Researcher: The target is inorganic diphosphatase, the enzyme that splits pyrophosphate into phosphate, from the Terrabacteria group; this sequence may be one domain of it: MENYLGKRVNVIIDRPLGSNHPKYNLIYTLNYGYIPNTISGDGKEFDCYIIGEFEPLKKYEGYVVAIIKRENDVEDKLVVCREFNKYNKDQIKSLVEFQERFFKSQVVTMIK
The starting design is a 74-residue minibinder: MRLMEKVKKMSPEEVKLFMEAFAESQKNTEKALELLLKRPDSEEKKEQTKDNKQYIKHFNDSYSKASKILKEKQ

Folding the sequences together gives this model.
């Protein structure tokens, strides 16, 4: 997972901004998707948040700027955007809070 | 509350960056609410509208608290 930090990736959006979460009573405030042809610890493709975009999307190309490490979950999440050094750890935590508030998680970045 | 304790320990520059993130999160949530309001009426829509409005208030309150902390540091 950490080997993805700083890499350029292509993301397929399956939960566009404004869509319903299938399990929790929430609306996605970010585009959320996955990187095709990858395998995470649970055998599924890596999920990721897109930050810095304000419209619903179908696909996205950007850089992996952070990893969201959830306690007691085999699925770490990636954070992707077009601007490599725009966001610090605390800013990223705030942007993903809409979903991450339901989990114990921490943000890992290249710098810290 | 715990979040604001962390903000109290930040430098003025760190607080400004943190406030930018809250403003961005509010903008994202407002866009999500806009899209939700276009859907046909339902009990699910009513509940999600309430939740999104509460979430917008959360960011507004957090921004206001951080702004007060920033002024106290200056």
């Amino acid at each position: 997972m950490e080997n993805y930090l700083g890499k350029r990736v292509n993301v397929i959006i399956d939960r566009p901004l404004g869509s319903n979460h299938p399990k929790y009573n929430l609306i996605y405030t970010l585009n959320y998707g996955y990187i095709p042809n990858t395998i995470s610890g649970d055998g599924k493709e890596f999920d990721c948040y897109i930050i810095g975009e304000f419209e619903p999307l179908k696909k996205y190309e950007g850089y992996v700027v952070a990893i969201i490490k959830r306690e007691n979950d085999v699925e770490d999440k990636l954070v992707v955007c077009r601007e490599f050094n725009k966001y610090n750890k605390d800013q990223i935590k705030s942007l993903v809070e809409f979903q991450e508030r339901f989990f114990k998680s921490q943000v890992v970045t290249m710098i810290k | 509350m715990r979040l604001m304790e962390k903000v109290k320990k930040m430098s003025p520059e760190e607080v400004k960056l943190f406030m930018e993130a809250f403003a961005e999160s509010q903008k994202n949530t407002e866009k999500a609410l806009e899209l939700l309001l276009k859907r046909p009426d339902s009990e699910e829509k009513k509940e999600q509208t309430k939740d999104n409005k509460q979430y917008i208030k959360h960011f507004n309150d957090s921004y206001s608290k951080a702004s007060k902390i920033l002024k106290e540091k200056q």
How does it sit on the target?

Modeller: It docks mainly through helices 2 and 3. Along helix 2, binder Glu24 hydrogen-bonds to target Tyr87, binder Asn28 lies against target Thr29 and Phe54, and binder Lys31 forms a salt bridge with target Glu55. In the loop that follows, binder Arg39 hydrogen-bonds to target Gly18 and Asn20. On helix 3, binder Tyr55 packs against target Phe98 and Arg101. Helix 1 adds a salt bridge from binder Lys6 to target Asp90. All of this is computed: poses and affinity verdicts alike come from modelled interfaces, not from measurements.

Researcher: This design is the first baseline, then. Candidate one carries N28P and L35I, both on helix 2. What happens?

Modeller: Predicted affinity is much lower, and the baseline stays. Binder Asn28 had rested on target Thr29 and Phe54, and binder Leu35 on target Leu17, Gly18 and Pro56. With both swaps, the model no longer settles on a reliable pose. Proline fits poorly inside a helix, which may be the main problem, though the pair isn't separated.

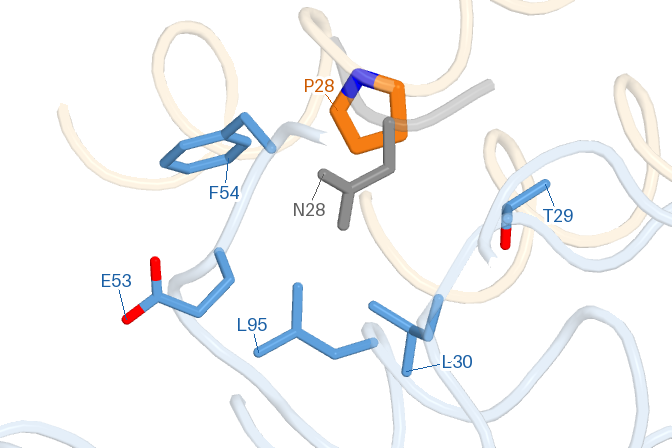
N28P laid onto the baseline's pose, with the old side chain in gray, the new one in orange and target residues Thr29, Leu30, Glu53, Phe54 and Leu95 in blue. In every panel, a dashed line is a polar contact in that particular model; the discussion ignores those that don't recur across predictions.

Researcher: The next candidate combines K27P on helix 2 with E47I on helix 3. How does it compare?

Modeller: Much lower predicted affinity again, so nothing is carried forward. Binder Lys27 had lain against target Phe54, while binder Glu47 only grazed target Asn25. Neither contact can be trusted in the variant, whose placement is uncertain. Another proline within helix 2 probably disturbs the helix, but E47I could contribute too.

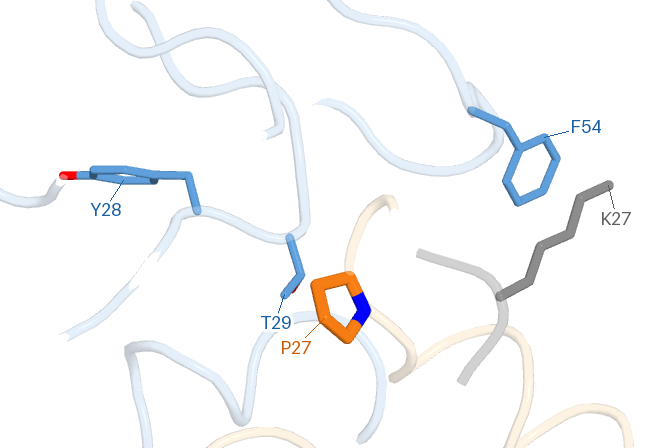
K27P laid onto the baseline's pose, near target residues Tyr28, Thr29 and Phe54.

Researcher: Now T29I on helix 2 and Q48E on helix 3. Does the baseline hold?

Modeller: It holds; predicted affinity is far lower for this candidate. In the baseline, binder Thr29 meets the target's own Thr29, and binder Gln48 hydrogen-bonds to target Asn20. The model finds no dependable arrangement once both change. Glu48 brings a negative charge to a spot facing neutral asparagine, a possible cost, but T29I may matter as much.

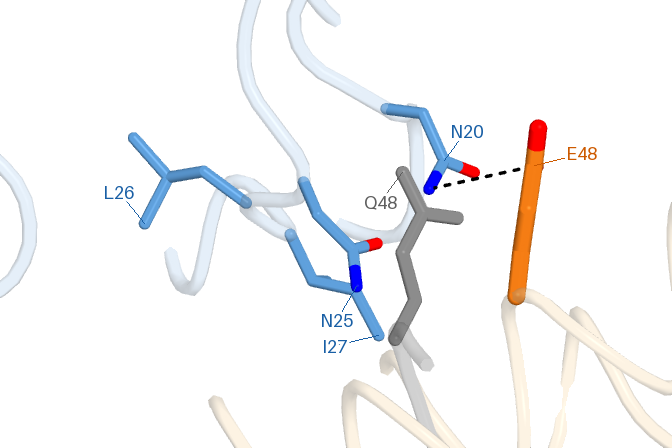
Q48E beside target residues Asn20, Asn25, Leu26 and Ile27.

Researcher: Position 48 comes up again, this time as Q48S, together with L17N on helix 2. Where does that land?

Modeller: Predicted affinity is essentially unchanged, so the baseline stays as it is. Binder Leu17 had used its backbone to hydrogen-bond to target Gln91; Asn17 has only slight contact with target Asn88 and Gln91. Ser48 exchanges the bond to target Asn20 for one to target Asn25 and also touches target Ile27. Elsewhere, binder Ser25 gains a hydrogen bond to target Ser94 as binder Glu24 loses one to the backbone of target Gly52. These gains and losses may roughly cancel.

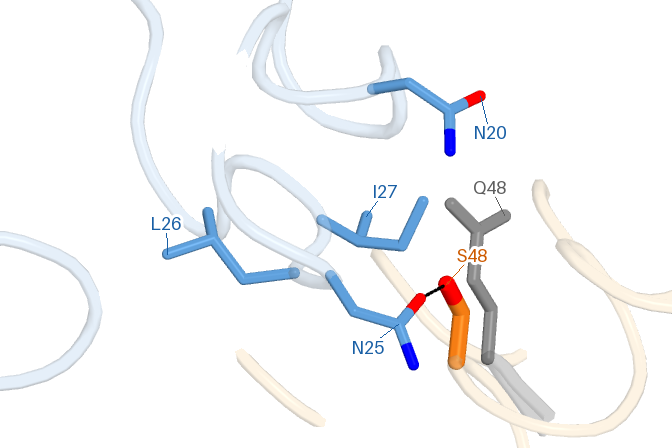
Q48S beside target residues Asn20, Asn25, Leu26 and Ile27.

Researcher: Next, K6L on helix 1 and F18L on helix 2, still from the starting design. Up or down?

Modeller: Predicted affinity is much higher, and this candidate becomes the new baseline. That isn't obvious from the contacts: Leu6 gives up the salt bridge to target Asp90 and finds no steady partner, while Leu18 still packs on Asp90 as Phe18 did. Binder Ser25 gains a hydrogen bond to target Ser94, and binder Glu47 one to target Asn25, but binder Glu44 and Tyr55 lose bonds to target Asn20 and Arg101. The contacts don't fully explain so large a gain, and the two swaps can't be credited separately.

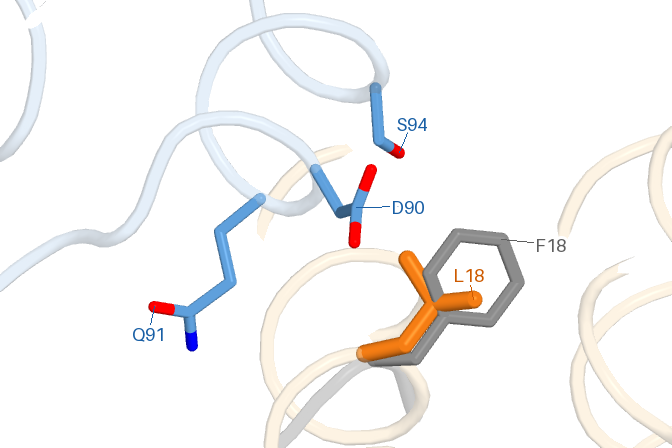
F18L against target residues Asp90, Gln91 and Ser94.

Researcher: From that new baseline, both swaps fall on helix 3: Q48D and Y55E. What do they do?

Modeller: They leave predicted affinity far lower, and the baseline stands. Binder Gln48 had hydrogen-bonded to target Asn20 and Asn25, and binder Tyr55 had packed on target Glu97, Phe98 and Arg101. The variant has no trustworthy pose. Glu55 would replace an aromatic ring with a negative charge close to target Glu97, a likely source of repulsion, though Q48D is also in play.

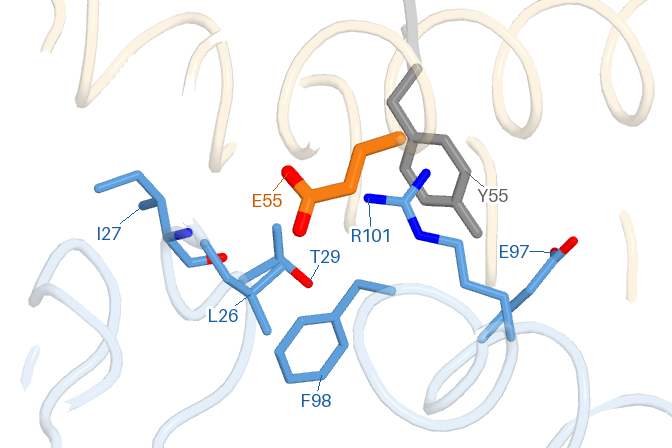
Y55E laid onto the baseline's pose, near target residues Leu26, Ile27, Thr29, Glu97, Phe98 and Arg101.

Researcher: Suppose Y55E comes with H58L instead, one helical turn further along. Is the result any different?

Modeller: No, predicted affinity is again much lower, and the swaps are dropped. Besides the contacts of binder Tyr55, this candidate puts at risk the hydrogen bond from binder His58 to target Glu97. Leucine has no polar group in its side chain to replace it. The modelled complex is too uncertain to show which loss counts more.

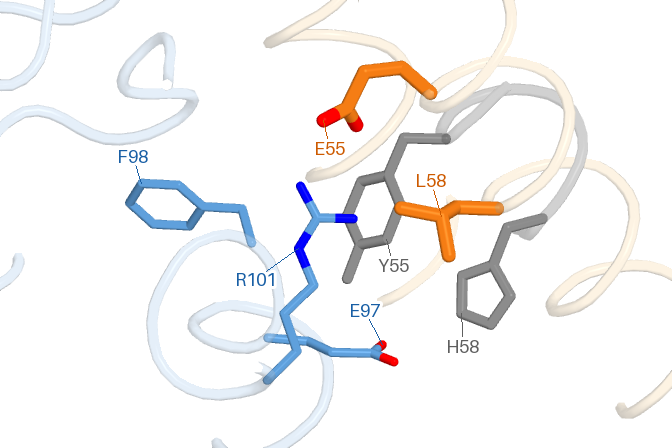
Y55E and H58L laid onto the baseline's pose, with target residues Glu97, Phe98 and Arg101.

Researcher: The next pair is A32E on helix 2 and Q48E on helix 3. How does the candidate fare?

Modeller: Predicted affinity drops a long way, so the baseline is kept. Binder Ala32 is a small side chain against target Thr29, and binder Gln48 bonds to target Asn20 and Asn25. Neither interaction survives in a pose the model can support. A longer, charged Glu32 may not suit that close contact, but Q48E shares the uncertainty.

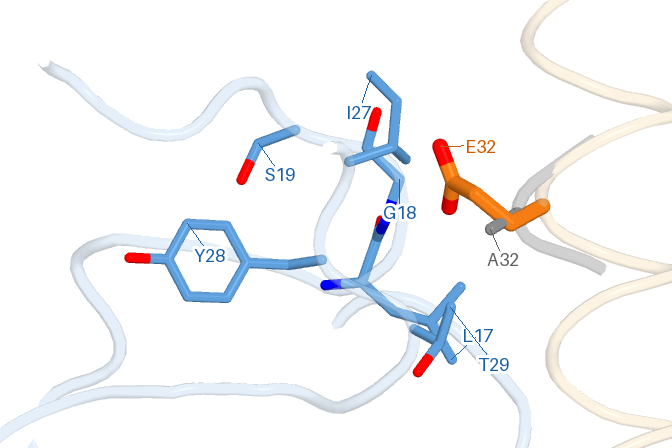
A32E laid onto the baseline's pose, near target residues Leu17, Gly18, Ser19, Ile27, Tyr28 and Thr29.

Researcher: What about L17E on helix 2 with E47L on helix 3?

Modeller: Predicted affinity is far lower, and the baseline remains. Binder Leu17 had packed on target Gln91 while its backbone hydrogen-bonded there, and binder Glu47 had bonded to target Asn25. The model can't place this variant with confidence. Glu17 would put a negative charge near target Asp90, which could repel it; the uncharged Asn17 tried earlier avoids that problem. E47L may still share the blame.

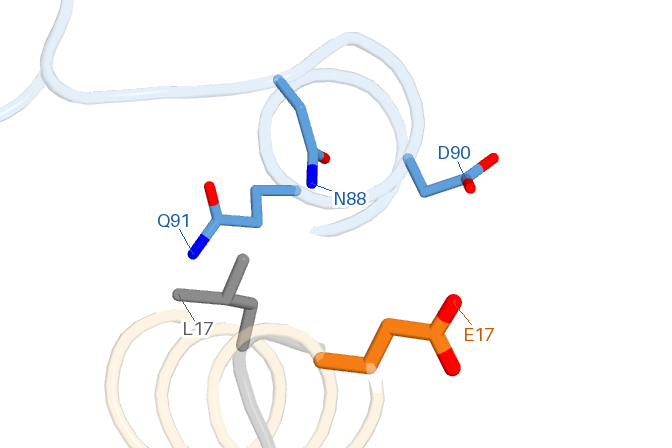
L17E laid onto the baseline's pose, beside target residues Asn88, Asp90 and Gln91.

Researcher: L18F returns position 18 to its starting residue, alongside K27R, both on helix 2. Does that matter?

Modeller: It matters a great deal: predicted affinity is much lower, and Leu18 and Lys27 stay. Yet the local contacts look alike, with Phe18 still on target Asp90 and Arg27 still on target Phe54. The one listed loss is the hydrogen bond from binder His58 to target Glu97. That alone doesn't account for so large a drop, and the effects of the two swaps remain tangled.

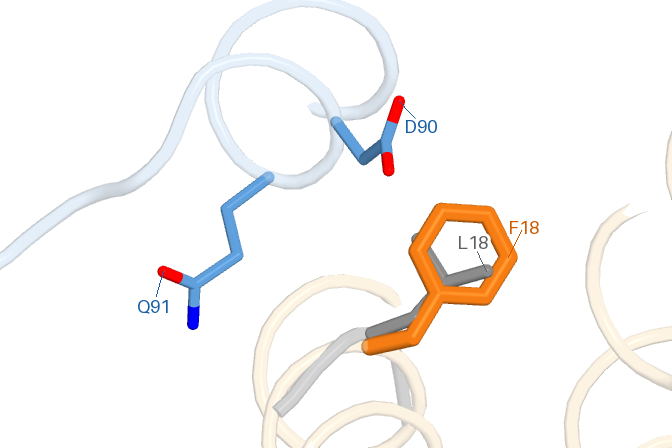
L18F beside target residues Asp90 and Gln91.

Researcher: E24L on helix 2 and F59Y on helix 3 come next. Which way does the prediction go?

Modeller: Sharply down: predicted affinity is much lower, and the baseline is unchanged. Leu24 still packs on target Phe54 and Tyr87 but loses the hydrogen bond to Tyr87 and the contact with target Leu95. Tyr59 gains a bond to target Glu97, and binder Asn28 and Tyr55 pick up bonds to target Thr29 and Arg101. Against that, binder Phe22 leaves target Ser94, and binder Tyr55 leaves target Phe98. Leucine's inability to hydrogen-bond through its side chain probably hurts at position 24, though F59Y may contribute.

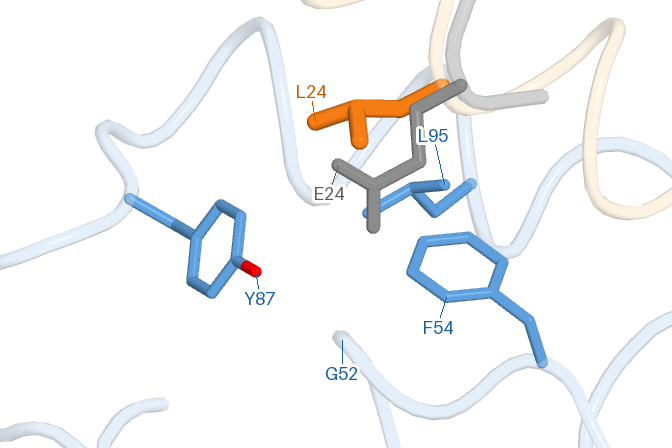
E24L beside target residues Gly52, Phe54, Tyr87 and Leu95.

Researcher: Both of the following swaps are on helix 3: E44R and N52G. What is the verdict?

Modeller: Predicted affinity is far lower, so neither is adopted. The baseline contacts here are slight: binder Glu44 sits near target Asn20 and Asn25, and binder Asn52 near target Ile27. Losing them hardly explains a pose that can no longer be pinned down. Glycine tends to loosen helices, so N52G may be one cause, with E44R another possibility.

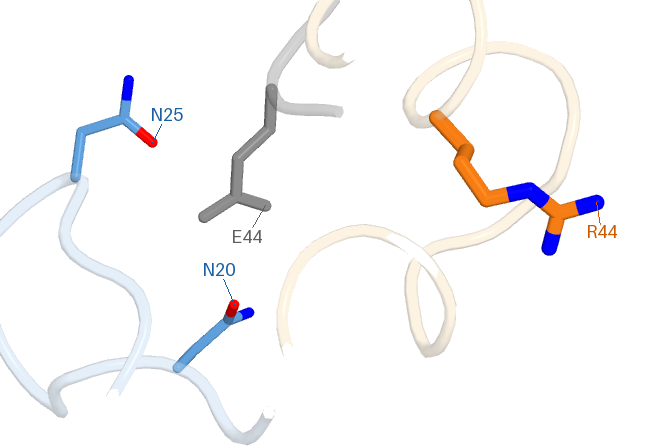
E44R laid onto the baseline's pose, near target residues Asn20 and Asn25.

Researcher: Back on helix 2, the candidate is N28L with K31R. Does affinity move?

Modeller: Predicted affinity is lower, by a plain margin rather than a collapse, and the baseline stays. Leu28 still touches target Thr29 and Phe54, and Arg31 keeps both its contact with target Leu17 and its salt bridge to target Glu55. The contacts therefore don't explain the decline. Losing a polar side chain at position 28 is one possible reason.

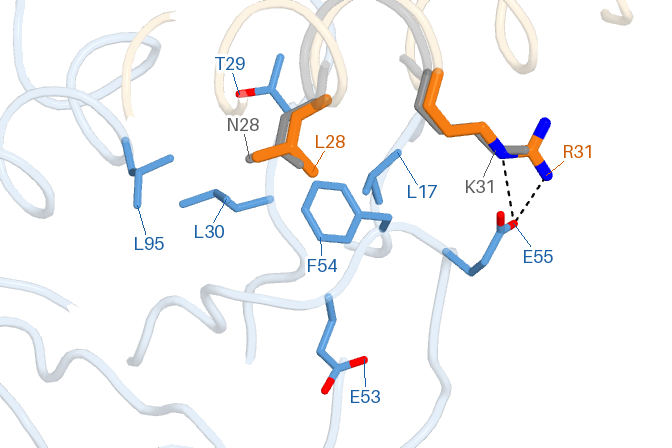
N28L and K31R among target residues Leu17, Thr29, Leu30, Glu53, Phe54, Glu55 and Leu95.

Researcher: Now M10R, in the loop after helix 1, and N52Q on helix 3. Where does this one end up?

Modeller: Predicted affinity is higher, a clear gain, and both swaps enter the new baseline. Met10 had hardly met target Asp90; Arg10 forms a salt bridge with it, a natural match of opposite charges. Gln52 packs on target Ile27, where Asn52 made only slight contact. Binder Leu3 now reaches target Ser94 and Glu97, and binder Leu6 reaches target Lys93, while binder Gln48 loses its bond to target Asn20. The new salt bridge plausibly helps, but the gain belongs to the pair.

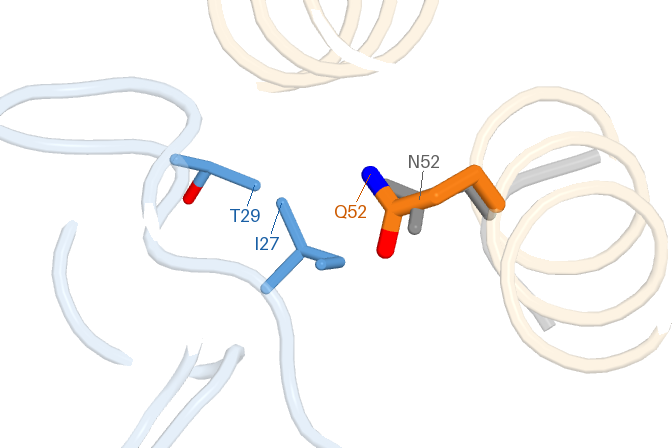
N52Q beside target residues Ile27 and Thr29.

Researcher: With that as the baseline, Y55E returns, paired with S64D near the end of helix 3. Does the new context change anything?

Modeller: It doesn't rescue the swap: predicted affinity is much lower, and the baseline holds. Binder Tyr55 had hydrogen-bonded to target Glu97 and the backbone of target Phe98, and packed on Phe98 and Arg101. Binder Ser64 had no steady contact with the target. Since the pose is again unreliable, the loss of Tyr55 is the likelier cause, although S64D isn't ruled out.

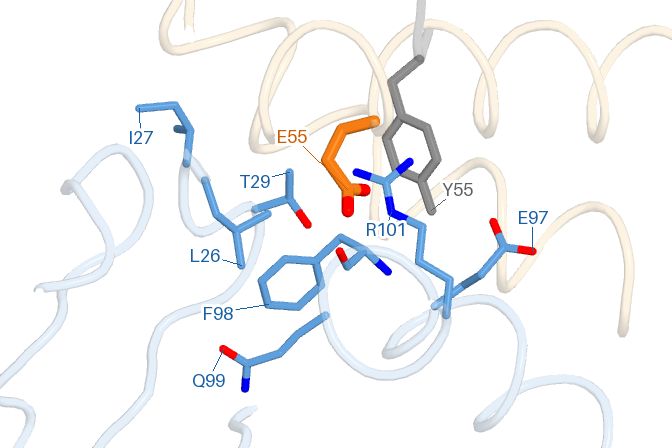
Y55E laid onto the baseline's pose, near target residues Leu26, Ile27, Thr29, Glu97, Phe98, Gln99 and Arg101.

Researcher: And S25I on helix 2 with R39T in the loop after it?

Modeller: Predicted affinity is much lower, so the baseline is kept. Ile25 packs on target Ser94 and Leu95 but loses the hydrogen bonds Ser25 made to Ser94, and Thr39 loses contact with target Gly18 and Asn20 altogether. Binder Tyr55 also loses its bond to target Glu97. Small new contacts from binder Leu6, Asn28 and Leu36 don't compensate. The lost polar contacts probably matter, with no way to divide the cost between the swaps.

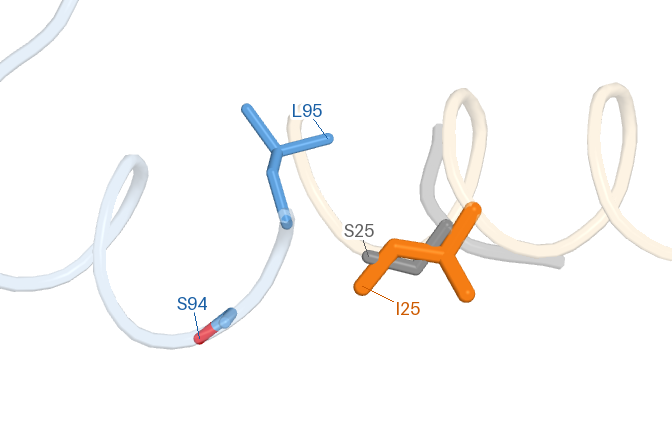
S25I beside target residues Ser94 and Leu95.

Researcher: So which design finishes on top, and how does it differ from the start?

Modeller: The best is the baseline carrying K6L, F18L, M10R and N52Q. Its predicted affinity is much higher than the starting design's, and its modelled interface is confident. The full sequence: MRLMELVKKRSPEEVKLLMEAFAESQKNTEKALELLLKRPDSEEKKEQTKDQKQYIKHFNDSYSKASKILKEKQ

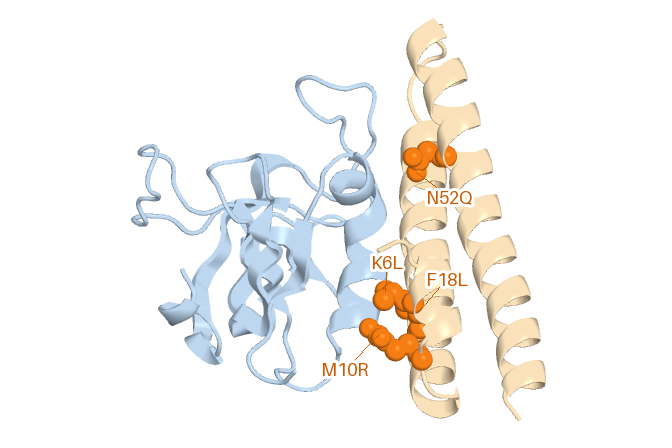
The whole final complex, with the target in pale blue, the binder in pale orange and the side chains that differ from the start as orange spheres.

Researcher: What does this target want from a binder?

Modeller: The predictions favor an aromatic residue with a polar group at binder position 55, where tyrosine meets target Glu97, Phe98 and Arg101; glutamate fails there with every partner tried. They favor glutamate at 24 for target Tyr87, serine at 25 for target Ser94, and arginine at 39 for target Gly18 and Asn20, though the swaps at these positions were all tested in pairs. A positive charge suits target Asp90 from position 10 and target Glu55 from position 31, where lysine and arginine both keep the salt bridge.

Position 28 seems to prefer asparagine, and 32 a small side chain. Position 18 appears to favor leucine over phenylalanine, though the contacts don't show why. Position 48 looks best left uncharged: serine is tolerated, while both acidic versions fail in company. Position 17 may accept asparagine but probably not glutamate. What to avoid is proline within helix 2, acidic side chains near target Asp90 or Glu97, and greasy replacements for side chains that hydrogen-bond. Because most swaps came in pairs, these are leanings to test one at a time, and real binding remains unknown.